Scientist: The target is bacterial redox-active disulfide protein 2: MLIEVFGPGCAKCETLLRNAKAAVEQSGGDHAVVKISDYAAMAARGILSTPALAIDGQLKFQGKVASPTEILDLIKA

The starting antibody Fv, numbered sequentially along each chain, is: VH: QVQLQQSGPELVRPGVSVKISCKGSGYTFTRGVIHWVKQSHAESLEWIGVIILINGKANYNQKFKDKATMTVDISSSTAYLELARLTSEDSAIYYCARTDTTSIYISYWGQGTLVTVSS VL: DIVMTQTPKFLLVSAGDKVTITCKASQSIYKYLTWYQQKPGQSPKLLIYYASNRYTGVPDRFTGSGYGTDFTFTISTVQAEDLAVYFCQQLLKGPPTFGGGTKVEIK

Structure prediction before any mutation:
Amino acid sequence: MLIEVFGPGCAKCETLLRNAKAAVEQSGGDHAVVKISDYAAMAARGILSTPALAIDGQLKFQGKVASPTEILDLIKA
Amino acid sequence: QVQLQQSGPELVRPGVSVKISCKGSGYTFTRGVIHWVKQSHAESLEWIGVIILINGKANYNQKFKDKATMTVDISSSTAYLELARLTSEDSAIYYCARTDTTSIYISYWGQGTLVTVSS
Amino acid sequence: DIVMTQTPKFLLVSAGDKVTITCKASQSIYKYLTWYQQKPGQSPKLLIYYASNRYTGVPDRFTGSGYGTDFTFTISTVQAEDLAVYFCQQLLKGPPTFGGGTKVEIK
Repeated sequence: MLIEVFGPGCAKCETLLRNAKAAVEQSGGDHAVVKISDYAAMAARGILSTPALAIDGQLKFQGKVASPTEILDLIKA
Repeated sequence: QVQLQQSGPELVRPGVSVKISCKGSGYTFTRGVIHWVKQSHAESLEWIGVIILINGKANYNQKFKDKATMTVDISSSTAYLELARLTSEDSAIYYCARTDTTSIYISYWGQGTLVTVSS
Repeated sequence: DIVMTQTPKFLLVSAGDKVTITCKASQSIYKYLTWYQQKPGQSPKLLIYYASNRYTGVPDRFTGSGYGTDFTFTISTVQAEDLAVYFCQQLLKGPPTFGGGTKVEIK
């Protein structure tokens, strides 16, 4: 899977990135985590609030920091 | 079903501006974005920019920042592209396009609007 | 900008032939690549998203593959109705850039 973390580098954005990496590590799967901080790329995807997370191009949430457990559940869904 | 209906073809002189419309139907209009794409030749597609429909905030390809202005009228479910100070290089087909409601890939395209700038 | 180099620019084939089109990205786009079909006089239509996923209603003869920088689009048994220009587009980084297109004609 490809997990995208959207954010311009704020504290919440870095926390979500860390939590996403932790969830991927806990999953035991071969998943990639990519940080998207380019404002044009975020706008092209319709991101209204950062941080945000998408999995395989499906936006799962925006404007919040999910825990590693919540992200792991989204990966396994 | 999702539909994007664009305004009709424009034949204009150099130096004039045009405003192209893109009316959405068959979905909740404010849920998403509208992309604008220029097709100069059969094999030449360029991304102009994207506008977020709920708040009207636009992001432009730097190449088009001084050429294009994107706006939205939520009450009529219509997005607009205005092209300024037209030259022959602006002659093209202009498309509006949008994503599905939950995805970020472009899945719906308008029929296109031909702009012809006579020299 | 991420440059998308699409080859070949033109194919003349017979019905039943296999068509193969490639797209190379100037940097890794992971799997953030779409393929579009544009028939004469029509707007583009989405065929493949995320390099390999067929969009709803797209026939099985259309396939895509790739990851990173090198991507392939294939029509296994081309039909007369597949006459079109085919484009790739990357969706990882703004501006979302297109390949130069491949015109497929059926003799």

Colleague: All structures and changes in binding here are computed from modelled interfaces, not measured.

Scientist: What happens with heavy V33P and light Y32Q?

Colleague: They bring a predicted loss. Light Y32, in CDR-L1, packs against target L2, E4 and R45 and hydrogen-bonds to E4, while heavy V33 only grazes the target. Losing the ring or straining a loop with proline could be responsible, but the variant cannot be placed reliably.

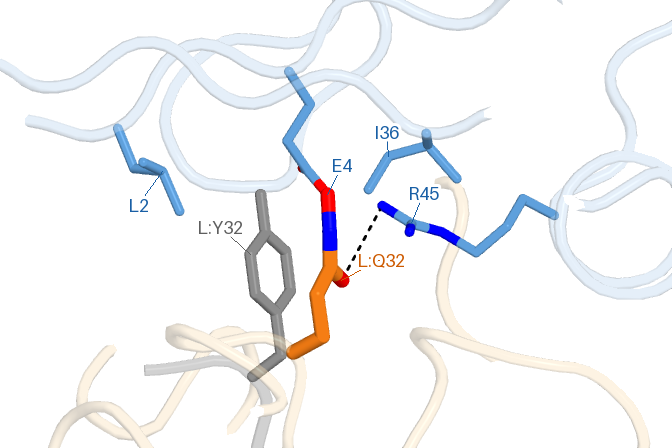
Light Y32Q near target L2, E4 and R45, with the old side chain gray, the new orange and the target blue. In every panel, a dashed line is a polar contact in that particular model; the description keeps to bonds found in a majority of the models.

Scientist: And heavy V50F with I54F, in CDR-H2?

Colleague: That pair comes out behind in the prediction. Heavy V50 rests on the target's helical A43 and A44, and heavy I54 on target L48. Rings may be too bulky here, though the new binding mode is uncertain.

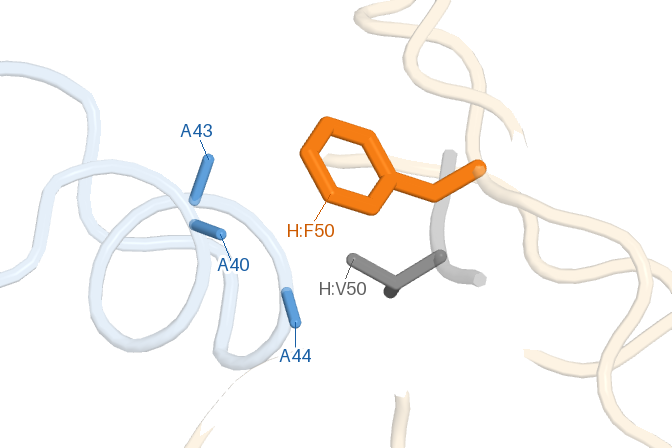
Heavy V50F beside target A40, A43 and A44.

Scientist: What about light Y30S and Y50S?

Colleague: A predicted loss, with no dependable arrangement. Light Y30 covers target V34, and light Y50 lies against target D56 and G57, hydrogen-bonding to the glycine's backbone. Serine keeps a hydroxyl but probably lacks the reach and packing surface.

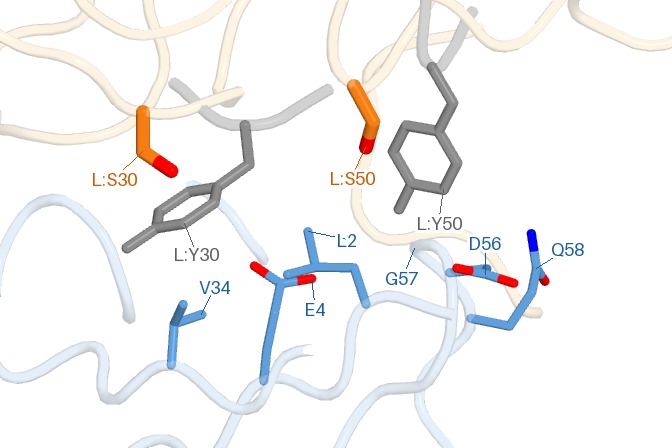
Light Y50S and Y30S near target V34, D56 and G57.

Scientist: How do heavy V33M, heavy I52V and light K93N fare?

Colleague: They fall behind in the prediction. Heavy I52 packs against target L48, which a shorter valine might miss. The other two positions make only glancing contact, and without a trustworthy structure the cause stays open.

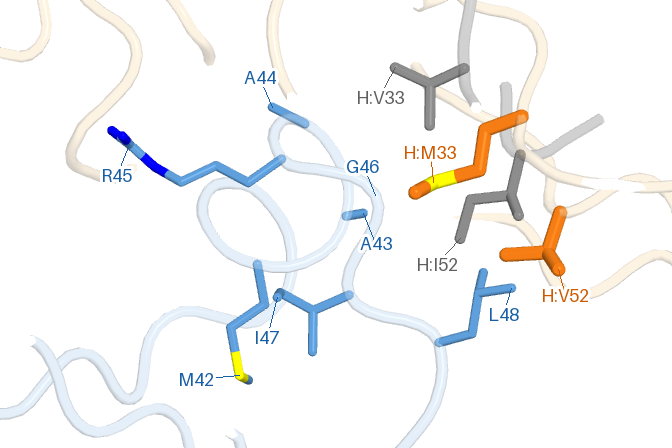
Heavy V33M and I52V near target A43, A44, G46 and L48.

Scientist: Suppose the step is heavy T102S with light Y32K?

Colleague: The result is a predicted loss and an unresolved complex. Heavy T102 just brushes target Q58 and L59. Lysine at light 32 could in principle pair with target E4, but it gives up the ring and puts positive charge near target R45.

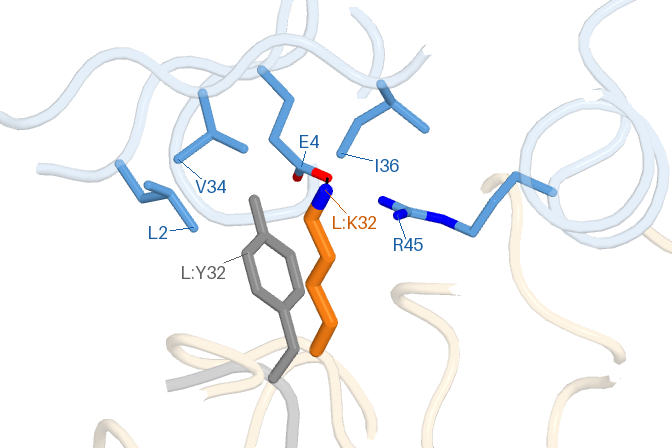
Light Y32K near target L2, E4 and R45.

Scientist: What of heavy V50S, light L92M and light G94L?

Colleague: Together they come out behind in the prediction, with no convincing fit. Serine removes nonpolar surface facing target A43 and A44. The two CDR-L3 positions have little contact to lose, although leucine might crowd target D38, A40 and A41.

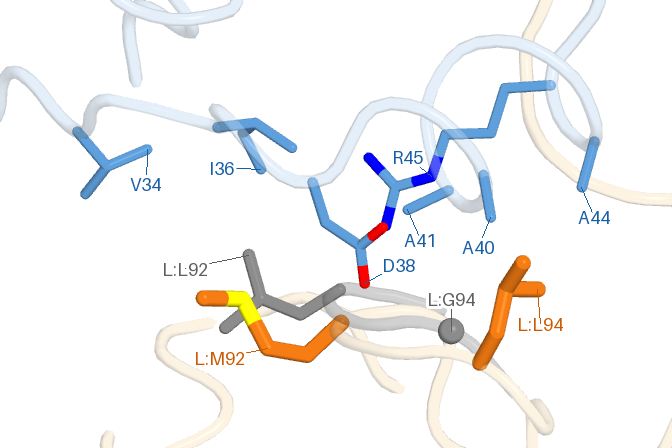
Light G94L and L92M near target I36, D38, A40 and A41.

Scientist: And heavy I104H, light Y30W and light Y50N?

Colleague: Another predicted loss. Heavy I104, in CDR-H3, packs against target R45 and G57 and forms a backbone hydrogen bond with G57. Both light tyrosines also touch the target, so three contact sites change at once, and no reliable structure separates their effects.

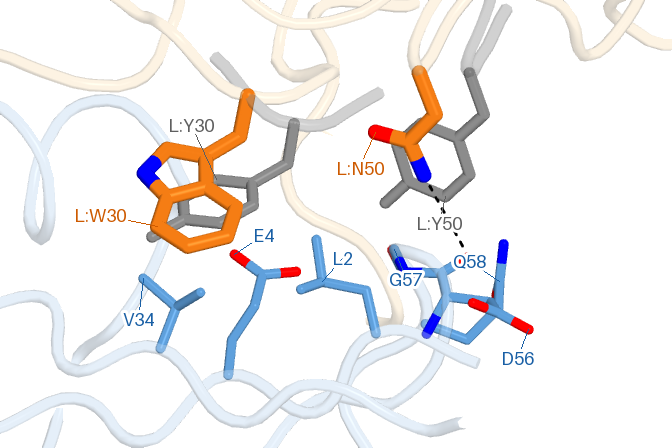
Light Y50N and Y30W near target V34, D56 and G57.

Scientist: What do heavy I54S, heavy I104T and light Y30F do?

Colleague: They come out about level in the prediction, so the starting design remains the current lead. Heavy T104 keeps the backbone bond to target G57 and adds hydrogen bonds to R45 and G57. However, heavy 54 and light 30 lose their packing, light K31 loses its salt bridge to target D56, and light Y50 its bond to G57. These effects may cancel.

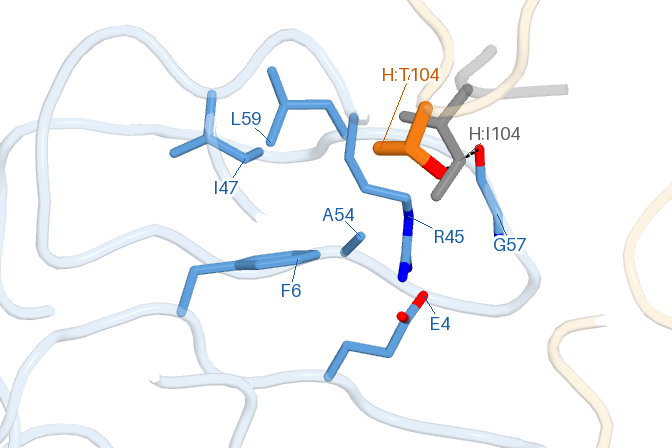
Heavy I104T near target R45, G57 and L59.

Scientist: How about heavy I52S with I104D?

Colleague: The prediction puts them behind, without a settled complex. Aspartate might seem a partner for target R45, but target E4 is also close and could repel it. Serine at heavy 52 also removes the hydrophobic side chain that met target L48.

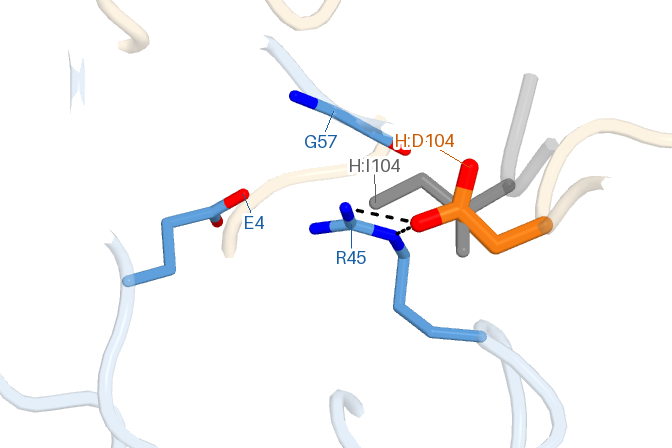
Heavy I104D near target E4, R45 and G57.

Scientist: Then heavy H35M, heavy I104N and light Y50N?

Colleague: These give a predicted loss and an uncertain placement. Heavy H35 packs on target A44 and hydrogen-bonds to its backbone, a bond methionine cannot replace. The asparagines also remove the branched side chain and the ring beside target G57, so any of the three could matter.

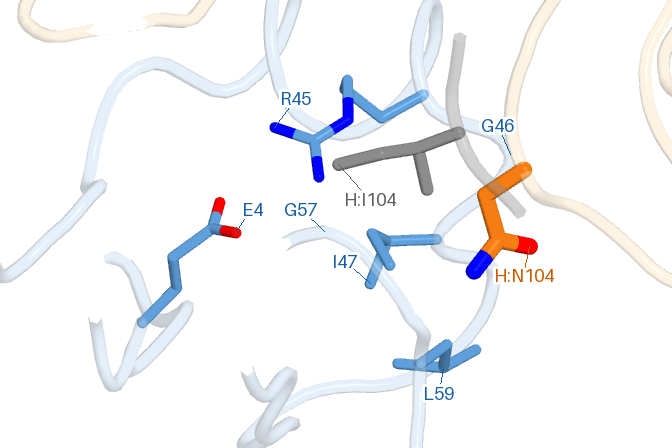
Heavy I104N near target R45, G57 and L59.

Scientist: What about heavy T99V with I104T?

Colleague: That is a predicted gain, and it becomes the current lead. Heavy T99 had no consistent contact, whereas valine packs against target R45. Heavy T104 hydrogen-bonds to R45 and the G57 backbone, and packs against R45 and L59. Threonine plausibly suits this spot by keeping isoleucine's branching while adding a hydroxyl, though neither substitution is tested alone. Packing on target L48 and V34 and the D56 salt bridge drop away.

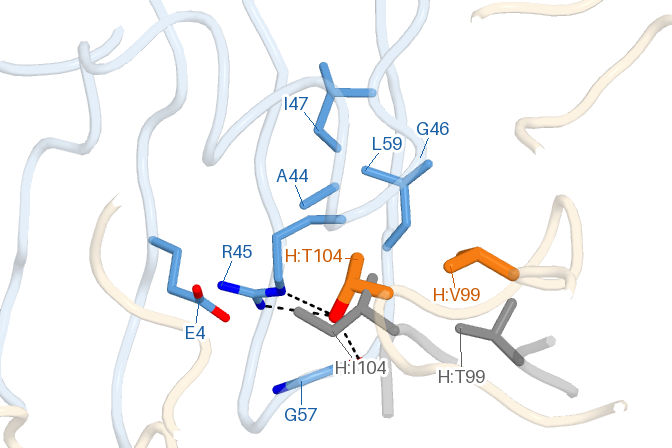
Heavy I104T and T99V around target R45, G57 and L59.

Scientist: From there, heavy S103T and light G94S?

Colleague: No real predicted change, so neither is kept. Light S94 now packs on target A40, which glycine only skimmed. Heavy 103 stays peripheral, and heavy T104 loses a hydrogen bond to the target's G57 backbone, perhaps offsetting the new contact.

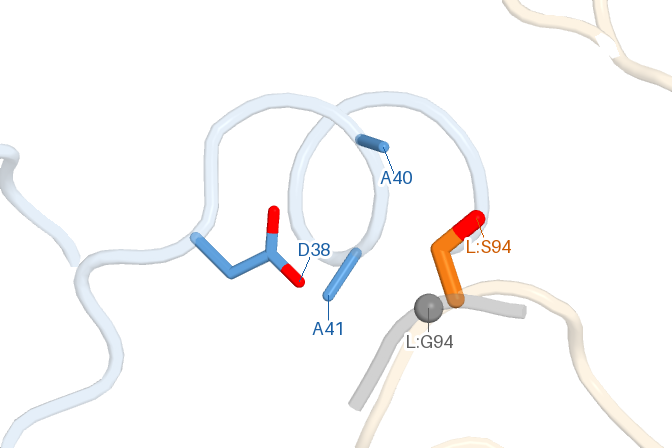
Light G94S beside target D38, A40 and A41.

Scientist: And heavy L53P, T101V and S103T?

Colleague: They finish roughly even in the prediction, and the current lead stands. Heavy 53 stays off the target, and heavy 101 and 103 touch it only faintly before and after. Light Y30 regains target V34, with no evident benefit.

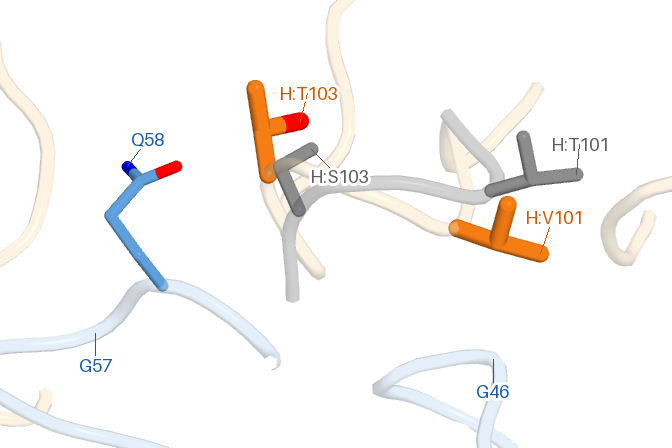
Heavy S103T and T101V near target G46, G57 and Q58.

Scientist: What follows from heavy N59F, heavy V99D and light Y50K?

Colleague: A large predicted loss, with no credible complex. Heavy N59 packs on target A40, heavy V99 on R45, and light Y50 across L2, E4, D56 and G57. The new charges look complementary to the target's, but probably cannot replace that packing, and the added ring may also interfere.

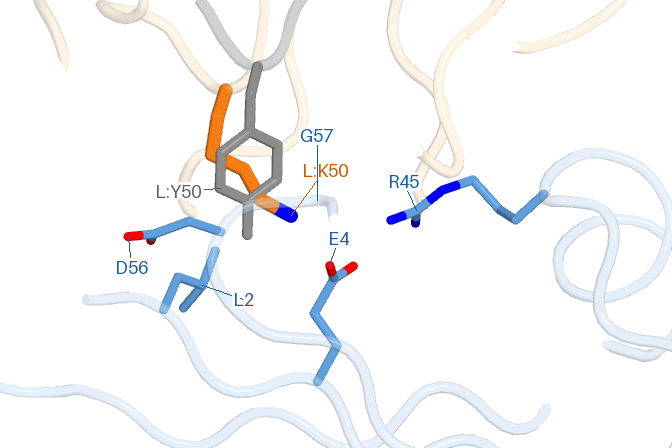
Light Y50K near target L2, E4, D56 and G57.

Scientist: What about heavy T101V and S103T with light Y32I?

Colleague: They come out far ahead in the prediction and become the current lead. Light I32 still packs on target E4, but gives up tyrosine's hydrogen bond and its contacts with L2 and I36. Light Y30 now covers target L2 and V34, and light Y50 bonds to the L2 backbone. The heavy substitutions remain peripheral and were neutral alongside heavy L53P, which points toward light Y32I without isolating it. A compact hydrophobic residue may let the neighbouring tyrosines settle while preserving packing that glutamine and lysine might not.

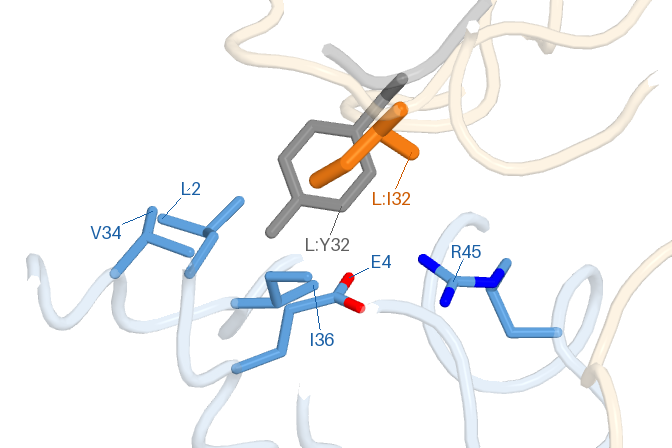
Light Y32I near target L2, E4 and V34.

Scientist: Next, light L91D and L92F?

Colleague: The pair shows a predicted loss. Light D91 packs on target R45 as leucine did, with no salt bridge appearing, and light F92 adds target V34 to its I36 contact. Elsewhere, heavy I52 leaves target A43 and light Y50 loses a bond to D56. Partly burying an unpaired charge may contribute.

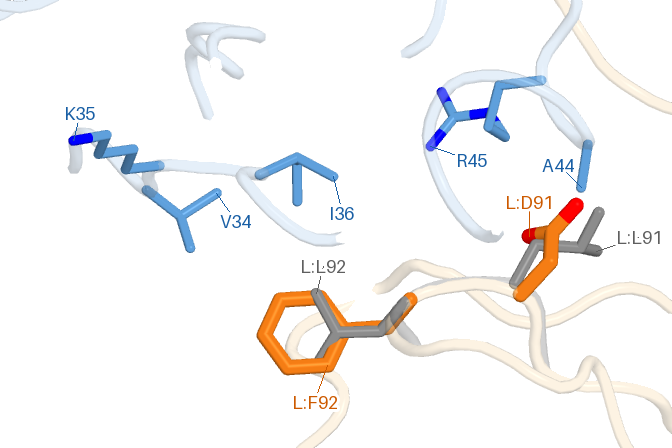
Light L92F and L91D near target V34, I36 and R45.

Scientist: And heavy V101F with light Y30K?

Colleague: They land behind in the prediction. Heavy F101 scarcely reaches target L59, like the valine before it. Light K30 keeps target V34 but loses L2, suggesting the ring spans these hydrophobic residues better. The heavy I52 contact with A43 and the light Y50 bond to D56 vanish here too.

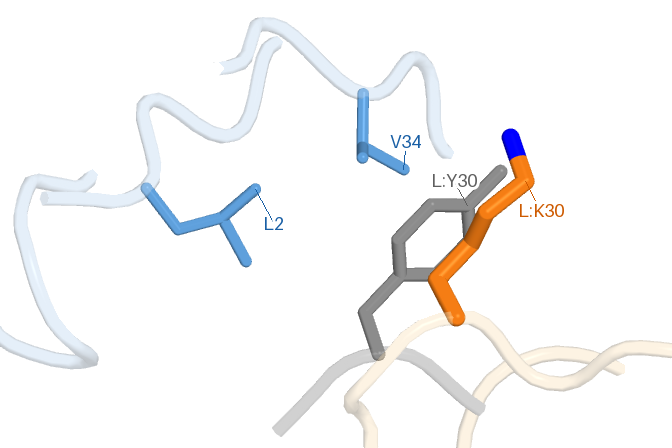
Light Y30K beside target L2 and V34.

Scientist: What about heavy D100S with light G94S?

Colleague: A predicted gain, so both join the current lead. Light 94 trades a backbone hydrogen bond to target D38 for packing on A40. Heavy T104 gains packing on target F6 and hydrogen bonds to G57, while light Y50 loses its bonds to L2 and D56. Heavy 100 has no steady contact either way. Light G94S was neutral in an earlier combination, so heavy D100S may help indirectly through the loop, but the contacts do not establish that.

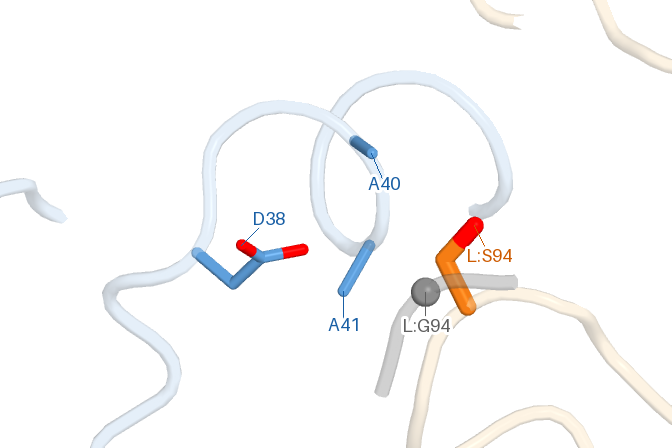
Light G94S next to target D38, A40 and A41.

Scientist: Which design is best overall?

Colleague: This last one, far ahead of the start in the prediction and with a confidently modelled interface. It carries heavy T99V, D100S, T101V, S103T and I104T, plus light Y32I and G94S: VH: QVQLQQSGPELVRPGVSVKISCKGSGYTFTRGVIHWVKQSHAESLEWIGVIILINGKANYNQKFKDKATMTVDISSSTAYLELARLTSEDSAIYYCARVSVTTTYISYWGQGTLVTVSS VL: DIVMTQTPKFLLVSAGDKVTITCKASQSIYKILTWYQQKPGQSPKLLIYYASNRYTGVPDRFTGSGYGTDFTFTISTVQAEDLAVYFCQQLLKSPPTFGGGTKVEIK

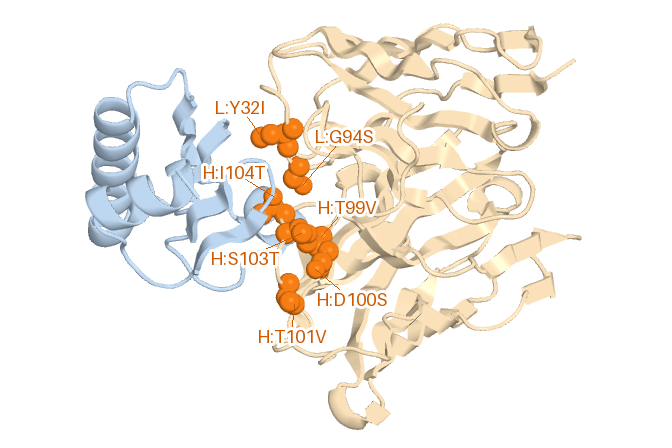
The final complex, with the target pale blue, the binder pale orange and substituted side chains as orange spheres.

Scientist: So what does this target want from a binder?

Colleague: The predictions favor surrounding target R45 and the G57 backbone with uncharged packing and hydrogen bonds, using threonine at heavy 104, leucine at light 91 and tyrosine at light 50. Over target L2, E4 and V34, they favor compact isoleucine at light 32 beside tyrosine at light 30, with light K31 pairing with target D56. Against the target's A40, A43 and A44, they favor histidine at heavy 35, aliphatic residues at heavy 50 and 52, and a small serine at light 94.

They disfavor replacing light Y50, putting phenylalanine or serine at heavy 50, and introducing charges around target R45 and E4, even apparently complementary ones. Since every step combines substitutions, each of these preferences remains an inference.